# Antibody mutations against a MoaD/ThiS family protein

An arginine projected from a loop of the target, a MoaD/ThiS family protein, and met both chains of the starting antibody Fv. All structures and binding outcomes here were computed, not measured.

Target sequence: MALRIKLFGTLAHLAKTHELNIKLEREKPIGEILREYIPNYDKLKDVIIIVNGLRVNEEFLVKEGDEIKVFPVISGG

Starting Fv: VH: EVKLVESGPELKKPGETVKISCKASGFTLTYSLLNWVKQAPGKGLKWMGWILTYDGMTTYADDFKGRFAFSLETSASTAYLQINNLKNEDTATYFCARGLGRNTAFEYWGQGTTLTVSS VL: DIVMTQAPATLSVTPGDRVSLSCRASQSIRRSLYWYQQKSHESPRLLLKYASESLSGIPSRFSGSGSGSDFTLTINSVEPEDVGMYYCQNNYPDPDTFGGGTKLEIK

Predicted complex (target, then binder):
């Protein structure tokens, strides 16, 4: 079973996929995973992270079987 | 500048319906997470839930499941809070607030809409 | 649900005092604690994020400390414009919960 991450909007373009399927050996903060797999993640102004229908911050620990959606934040500046 | 501007004060009777608006300016209401917060007179802040502007997905706090509905009019950059079958206990100031992603802090708040429900 | 408890309910101080406001969570929320100021007849304003991270535009006299379940907001030298309500908020994860607030007033 893999961790499944759906990427929306410009994030899908940056990562060149609408979905990441990642094998985890242990629970990890979602921010570490996104930083590893989304090019230039730290240069993004912000993202919205939904895990199993809940809004979370980057320190939230995720595990295989979690359903994750990540949305870009587009601001005027 | 980023701003959230709410509709004006409302005076209602029990059993009526109210629709409070929250208009965004200075940013596009795309890929935002908009929260609603209730503050009864002389009381603290109570989180009501949020709406995700991308697809309209909503979450309601337990006390606000039922008579409360969040909605969007994306073309007008406006979010709405509708309260059906108003009760006296709905008397409060209602804030919209934009909570964003990585840290989830509520960085931008509307000015609040005061709702008075009385016979 | 996680219960956020703030103390004291009211804090009366003299300008220039160093003051501390307490926020306690009923279980660990790590660093997912945010502080807000609400002046009379205004909307809340974010003061600190992640328990202690400062923000542009917020006076440096406001600082935060703590992690886990015990958190403190410190105002190093209170100014008259600091009068108002102070709320802590947990959002790790939904549902978000606010503490009951501490009223800061000047004698």
């Amino acid at each position: 079973m893999a961790l499944r991450i759906k990427l929306f909007g410009t994030l899908a373009h940056l990562a060149k996929t609408h979905e990441l399927n990642i094998k985890l050996e242990r629970e990890k903060p979602i921010g570490e995973i996104l930083r590893e797999y989304i090019p230039n993640y730290d240069k993004l102004k912000d993202v919205i992270i939904i895990v199993n229908g809940l809004r979370v911050n980057e320190e939230f620990l995720v595990k295989e079987g979690d359903e994750i959606k990540v949305f870009p934040v587009i601001s005027g500046g | 500048e980023v701003k959230l501007v709410e509709s004006g004060p409302e005076l209602k009777k029990p059993g009526e319906t109210v629709k409070i608006s929250c208009k965004a300016s200075g940013f596009t209401l795309t890929y935002s997470l908009l929260n609603w917060v209730k503050q009864a007179p002389g009381k603290g802040l109570k989180w009501m839930g949020w709406i995700l502007t991308y697809d309209g997905m909503t979450t309601y706090a337990d006390d606000f499941k039922g008579r409360f509905a969040f909605s969007l009019e994306t073309s007008a950059s406006t979010a709405y809070l509708q309260i059906n079958n108003l009760k006296n206990e709905d008397t409060a100031t209602y804030f919209c607030a934009r909570g964003l992603g990585r840290n989830t802090a509520f960085e931008y708040w509307g000015q609040g809409t005061t709702l008075t429900v009385s016979s | 649900d996680i219960v956020m408890t703030q103390a004291p309910a009211t804090l009366s101080v003299t300008p220039g005092d160093r003051v501390s406001l307490s926020c306690r969570a009923s279980q660990s929320i790590r660093r997912s604690l945010y502080w807000y100021q609400q002046k009379s007849h205004e909307s809340p304003r974010l003061l600190l994020k992640y328990a202690s991270e400062s923000l542009s535009g917020i006076p440096s006299r406001f600082s935060g400390s703590g992690s886990g379940s015990d958190f403190t907001l410190t105002i190093n030298s209170v100014e008259p414009e600091d009068v108002g309500m102070y709320y802590c908020q947990n959002n790790y994860p939904d549902p978000d919960t606010f503490g009951g607030g501490t009223k800061l007033e000047i004698k």

Numbering is sequential along each chain. Antibody residues are marked heavy or light, and all others, including that arginine, Arg55, are the target's. Each mutant was made from and compared with the incumbent, the best design so far.

1. Light Arg31 to Tyr and light Tyr50 to Leu replaced a CDR-L1 salt bridge to Glu59 and a CDR-L2 ring against Asn57. The pair was predicted to hurt binding. Neither new side chain kept a steady contact, and either loss could have been responsible.

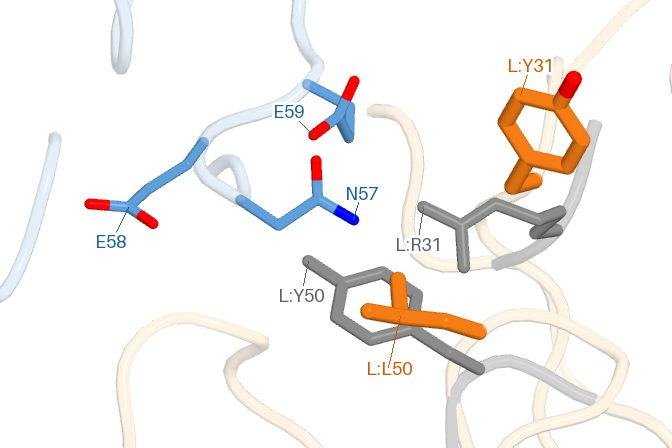
Light Arg31 to Tyr and light Tyr50 to Leu near Asn57, Glu58 and Glu59, with old side chains gray, new ones orange and target residues blue. Here and below, any dashes link polar atoms that lie close in one sampled model; the discussion ignores those that don't recur across predictions.

2. Heavy Leu52 to Trp enlarged a CDR-H2 residue lying against Ile48 and Phe71. The modelled mutant associated far less readily than the incumbent. It could not be placed reliably on the target, perhaps because the indole was too large for the space.

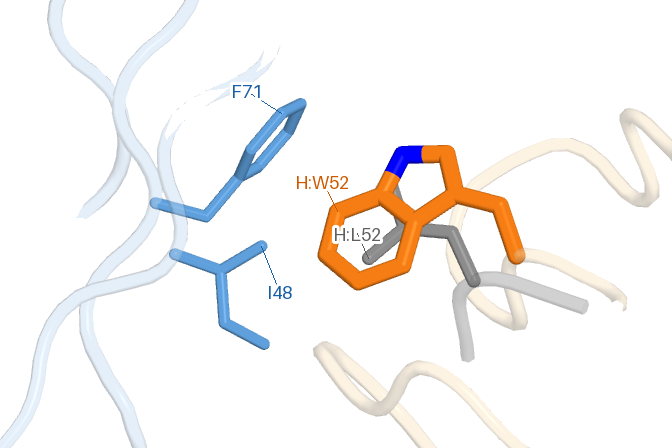
Heavy Leu52 to Trp, with Ile48 and Phe71.

3. Heavy Asn35 to Lys changed a CDR-H1 residue that grazed Arg55. The predicted effect was unfavorable. The lysine found no lasting partner, and the light Arg31 salt bridge to Glu59 disappeared. A positive charge near Arg55 may have unsettled the interface.

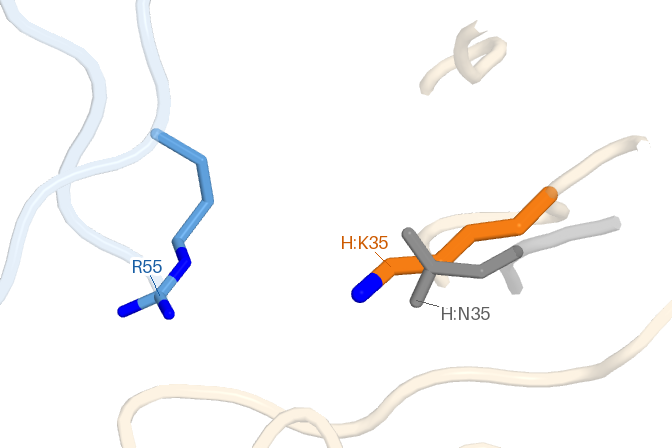
Heavy Asn35 to Lys, with Arg55.

4. Heavy Leu52 to Ile, light Ser32 to Gly and light Asp96 to Tyr altered, respectively, packing on Ile48 and Phe71, a hydrogen bond to Asn57 and a salt bridge to Arg55. According to the model, they likely diminished binding greatly. Light Tyr96 lay against Arg55 and bonded to its backbone, but the other two positions nearly lost contact, which may have cost more.

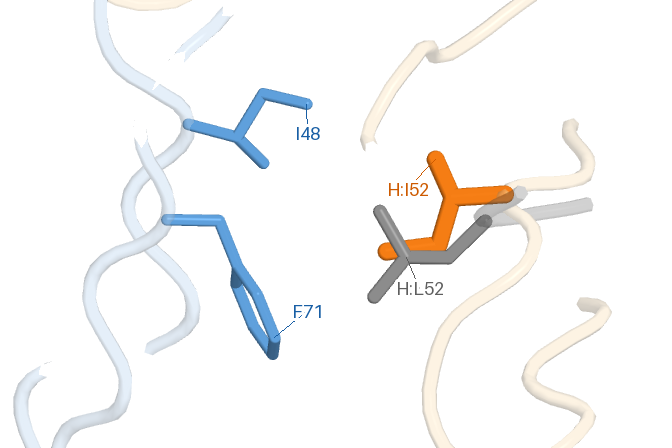
Heavy Leu52 to Ile, with Ile48 and Phe71.

5. Heavy Gly99 to Ser changed a CDR-H3 residue without steady contacts, while light Asp94 to Ser removed a CDR-L3 carboxylate that bound Arg55's side chain and backbone. Together they were predicted neither to help nor to hurt. Light Ser94 only brushed the target, but heavy Ser99 hydrogen-bonded to Arg55, possibly compensating.

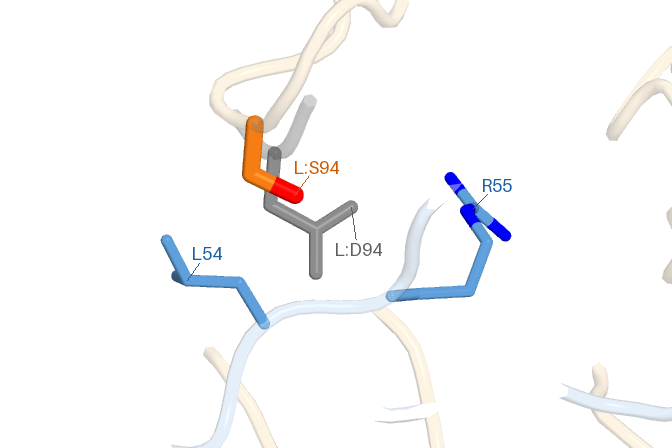
Light Asp94 to Ser, with Leu54 and Arg55.

6. Heavy Ser32 to Gly and light Tyr34 to Asn changed residues marginally touching Ile48 and Asn57, respectively, and light Asp94 to Ser again removed an Arg55 salt bridge. Computed association was far poorer. No dependable binding arrangement emerged. Light Ser94 had been tolerated in mutant 5, so the other mutations, or its missing heavy Ser99 companion, may have mattered.

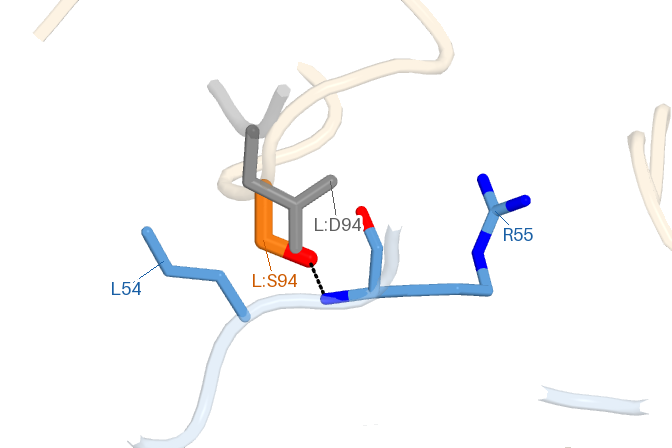
Light Asp94 to Ser, with Leu54 and Arg55.

7. Light Ser32 to Tyr replaced a small CDR-L1 side chain hydrogen-bonded to Asn57. The modelled effect was strongly unfavorable. The complex had no trustworthy pose, suggesting that a ring could not fit where the short hydroxyl had.

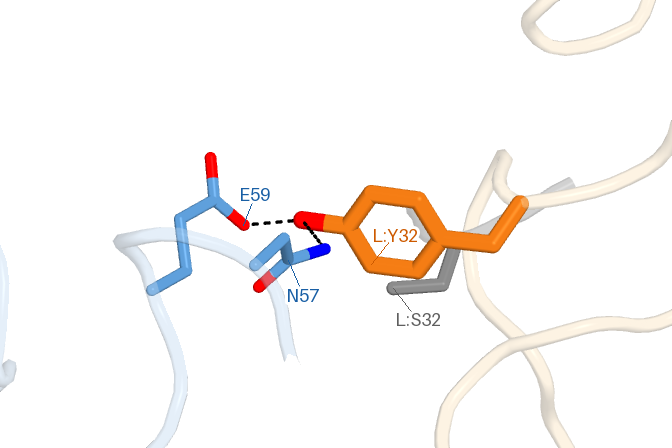
Light Ser32 to Tyr, with Asn57 and Glu59.

8. Heavy Arg102 to Ile removed a CDR-H3 side chain that bonded to the Tyr41 and Leu44 backbone and formed a salt bridge with Glu58. The model indicated that this likely weakened binding. Isoleucine kept main-chain bonds to Asp46 and Val47 and packed locally, but evidently could not replace arginine's long reach and hydrogen-bond donors.

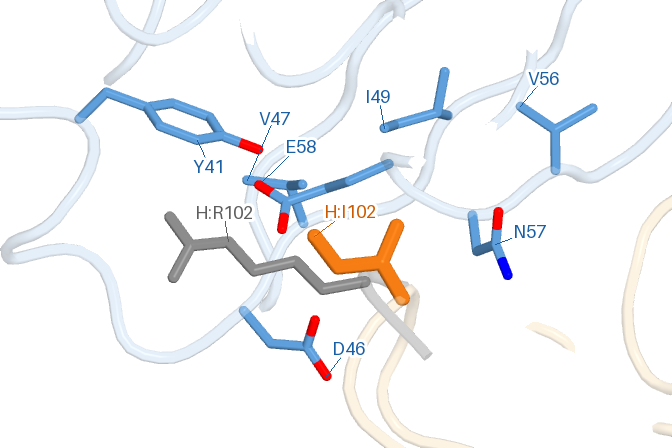
Heavy Arg102 to Ile, with Tyr41, Asp46, Val47, Ile49, Asn57 and Glu58.

9. Heavy Tyr54 to Gln removed a CDR-H2 ring from Phe8 and Phe71, while heavy Asn103 to Lys and light Tyr34 to Arg changed residues skimming Asn57. The combination was predicted to hurt binding. Heavy Lys103 reached Lys45 and Asp46, but the Phe8 contact vanished, heavy Arg102 lost its bonds to Tyr41 and Leu44, and light Arg34 sat near the like-charged Arg55. Any of these could have contributed.

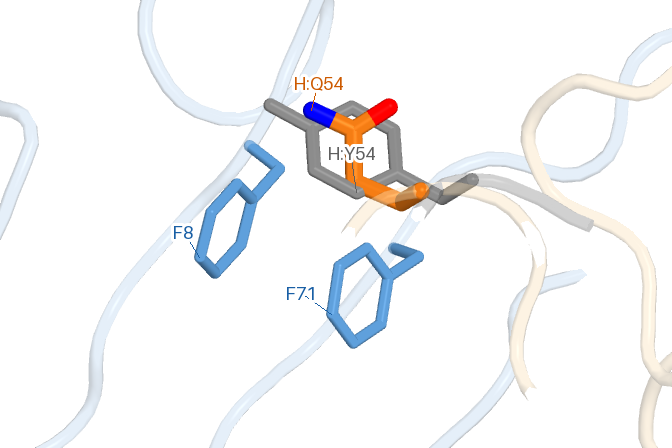
Heavy Tyr54 to Gln, with Phe8 and Phe71.

10. Heavy Tyr54 to Glu, heavy Leu100 to Ala and heavy Arg102 to Thr replaced the ring on Phe8 and Phe71, a faint contact with Asp46 and Val73, and the side chain reaching Tyr41 and Leu44. The modelled mutant associated much less readily. Heavy Glu54 retained only Phe71 and heavy Thr102 only Asp46, so two anchors were probably weakened together.

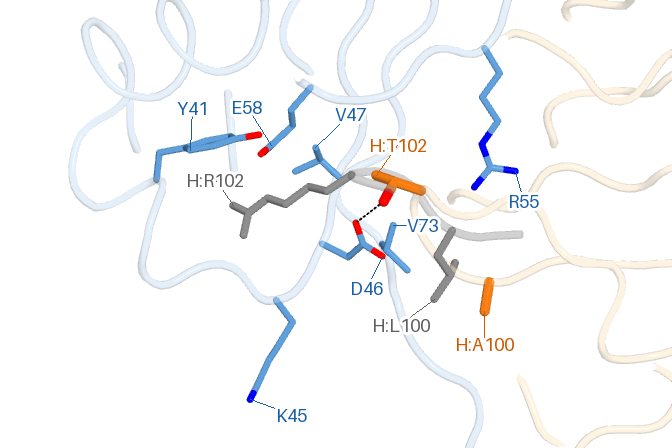
Heavy Arg102 to Thr and heavy Leu100 to Ala, with Tyr41, Asp46, Val47, Arg55, Glu58 and Val73.

11. Heavy Asn103 to Ser shortened a residue grazing Asn57, and light Pro93 to Val changed a CDR-L3 residue resting on Leu54 and Phe60. The predicted effect was favorable, and this mutant became the incumbent. Light Val93 added Val56 to its contacts, heavy Ser103 remained peripheral, and heavy Thr104 gained a hydrogen bond to Arg55. Fuller hydrophobic packing was a plausible cause, though neither mutation was tested alone.

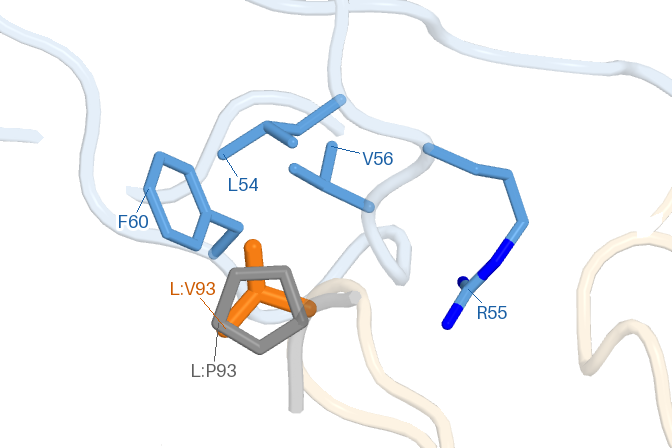
Light Pro93 to Val, with Leu54, Arg55, Val56 and Phe60.

12. Heavy Gly101 to Tyr, heavy Arg102 to Trp and heavy Ser103 to Leu rebuilt a CDR-H3 stretch that bonded to Asp46, reached Tyr41, Leu44 and Glu58, and brushed Asn57. By the model's account, binding likely fell sharply. Heavy Leu103 packed against Val47, Ile48 and Val73, but most of the loop's polar bonds were lost. Hydrophobic bulk seemed a poor substitute.

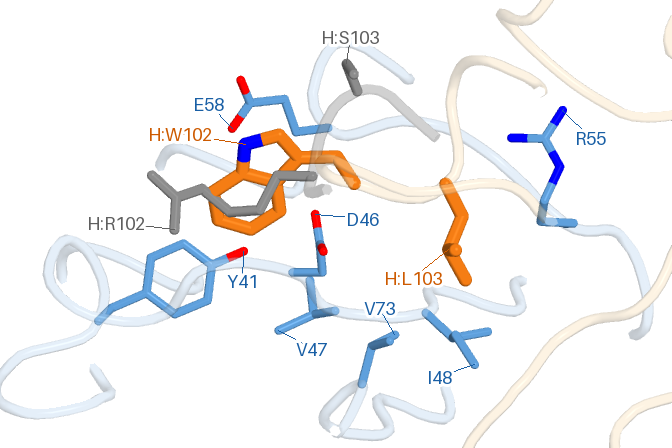
Heavy Arg102 to Trp and heavy Ser103 to Leu, with Tyr41, Asp46, Val47, Ile48, Arg55, Glu58 and Val73.

13. Heavy Leu33 to Glu changed a CDR-H1 residue against Ile48 and Arg55, heavy Leu52 to Asn changed one against Phe71, and light Asp94 to Ser removed an Arg55 salt bridge. The set was predicted to help binding and was carried forward. Heavy Glu33 formed a salt bridge with Arg55, light Ser94 kept the bonds to its backbone, and heavy Asn52 made little contact. Moving the carboxylate between chains may have suited Arg55, although the three contributions could not be separated.

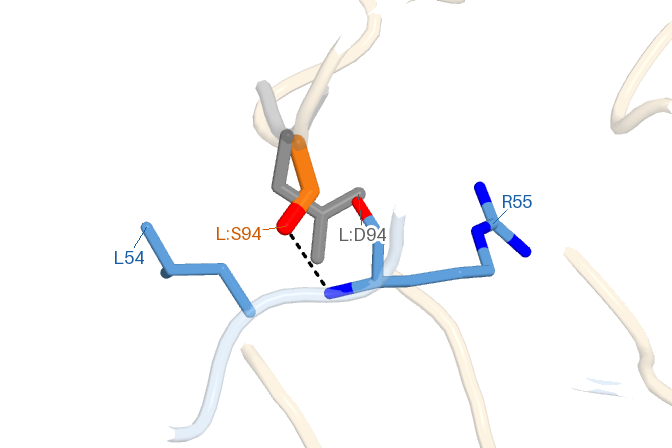
Light Asp94 to Ser, with Leu54 and Arg55.

14. Light Asp96 to Phe removed the other CDR-L3 salt bridge to Arg55. The mutant was computed to associate more readily and became the incumbent. The ring packed against Arg55, plausibly through a cation–π interaction, while heavy Glu33 supplied the countercharge. Heavy Gly101 also bonded to Arg55, and heavy Arg102 lost its Glu58 salt bridge. Tyrosine had packed similarly in mutant 4, but without heavy Glu33 and alongside other mutations.

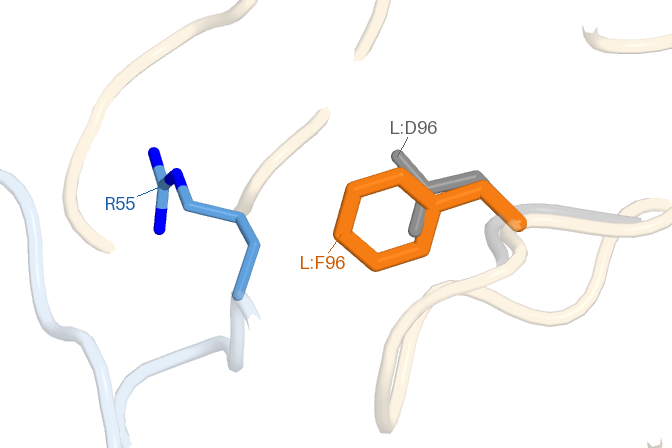
Light Asp96 to Phe, with Arg55.

15. Heavy Tyr54 to Ile replaced a ring now touching Phe8, Gly9, Phe71 and Pro72, and heavy Asp55 to Asn changed a residue grazing Phe71. Light Tyr92 to Gly removed a side chain that lay on Phe60 and bonded to the Leu61 backbone. The predicted effect was unfavorable. Heavy Ile54 touched only Phe71, heavy Asn55 stayed marginal, and light Gly92 kept just its main-chain bond to Asn57. Losing the tyrosines was the likeliest cause.

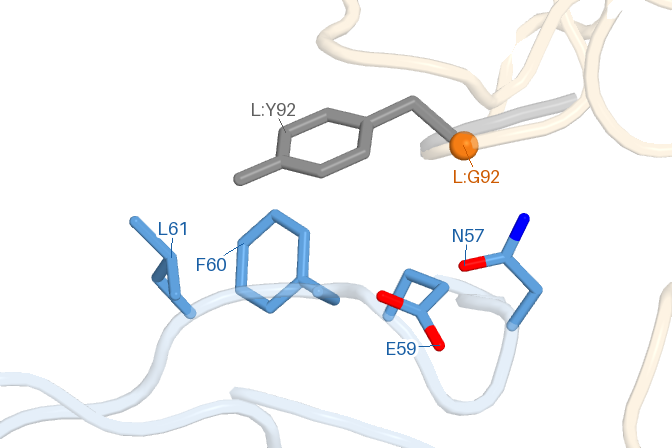
Light Tyr92 to Gly, with Asn57, Glu59, Phe60 and Leu61.

16. Heavy Thr28 to Asp changed a CDR-H1 residue loosely touching Ile74 and Gly76. The model suggested that it likely had no effect, and the incumbent stayed. Aspartate only skimmed the target's tail, which offered no charged side chain to pair with.

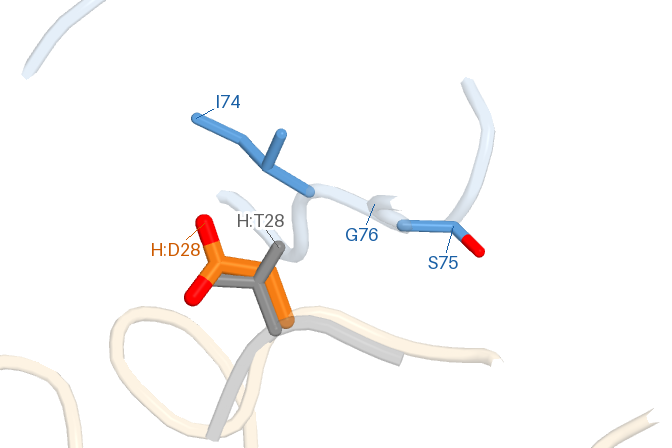
Heavy Thr28 to Asp, with Ile74, Ser75 and Gly76.

The best design was mutant 14, with a confidently modelled interface and much better predicted binding than the start. It carried heavy Glu33, Asn52 and Ser103 and light Val93, Ser94 and Phe96.

Final Fv: VH: EVKLVESGPELKKPGETVKISCKASGFTLTYSELNWVKQAPGKGLKWMGWINTYDGMTTYADDFKGRFAFSLETSASTAYLQINNLKNEDTATYFCARGLGRSTAFEYWGQGTTLTVSS VL: DIVMTQAPATLSVTPGDRVSLSCRASQSIRRSLYWYQQKSHESPRLLLKYASESLSGIPSRFSGSGSGSDFTLTINSVEPEDVGMYYCQNNYVSPFTFGGGTKLEIK

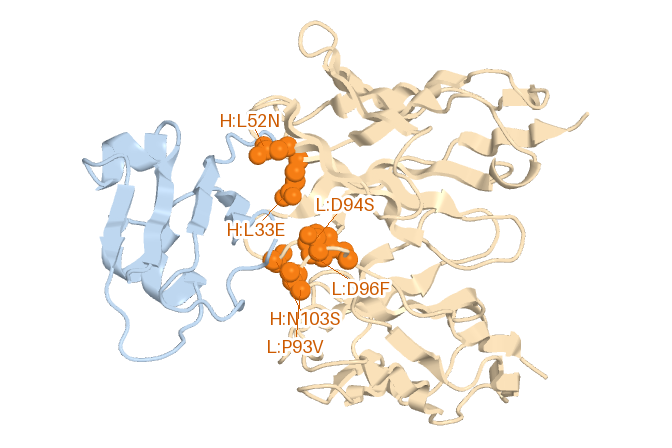
The final complex, with the target pale blue, the antibody pale orange and side chains differing from the start as orange spheres.

Around Arg55, the predictions favored a carboxylate at heavy 33, aromatic packing from light Phe96 and heavy Trp50, and backbone bonds from light Ser94. They favored arginine at heavy 102, apparently more for reaching the Tyr41 and Leu44 backbone than for pairing with Glu58. With less certainty, since these changed only in combinations, they favored valine at light 93 against Leu54, Val56 and Phe60, tyrosines at heavy 54 and light 92 against the target's phenylalanines, and arginine at light 31 facing Glu59. Light 32 appeared to need a small polar partner for Asn57. The predictions argued against large rings at heavy 52 or light 32, hydrophobic bulk at heavy 101 to 103, and added positive charge beside Arg55.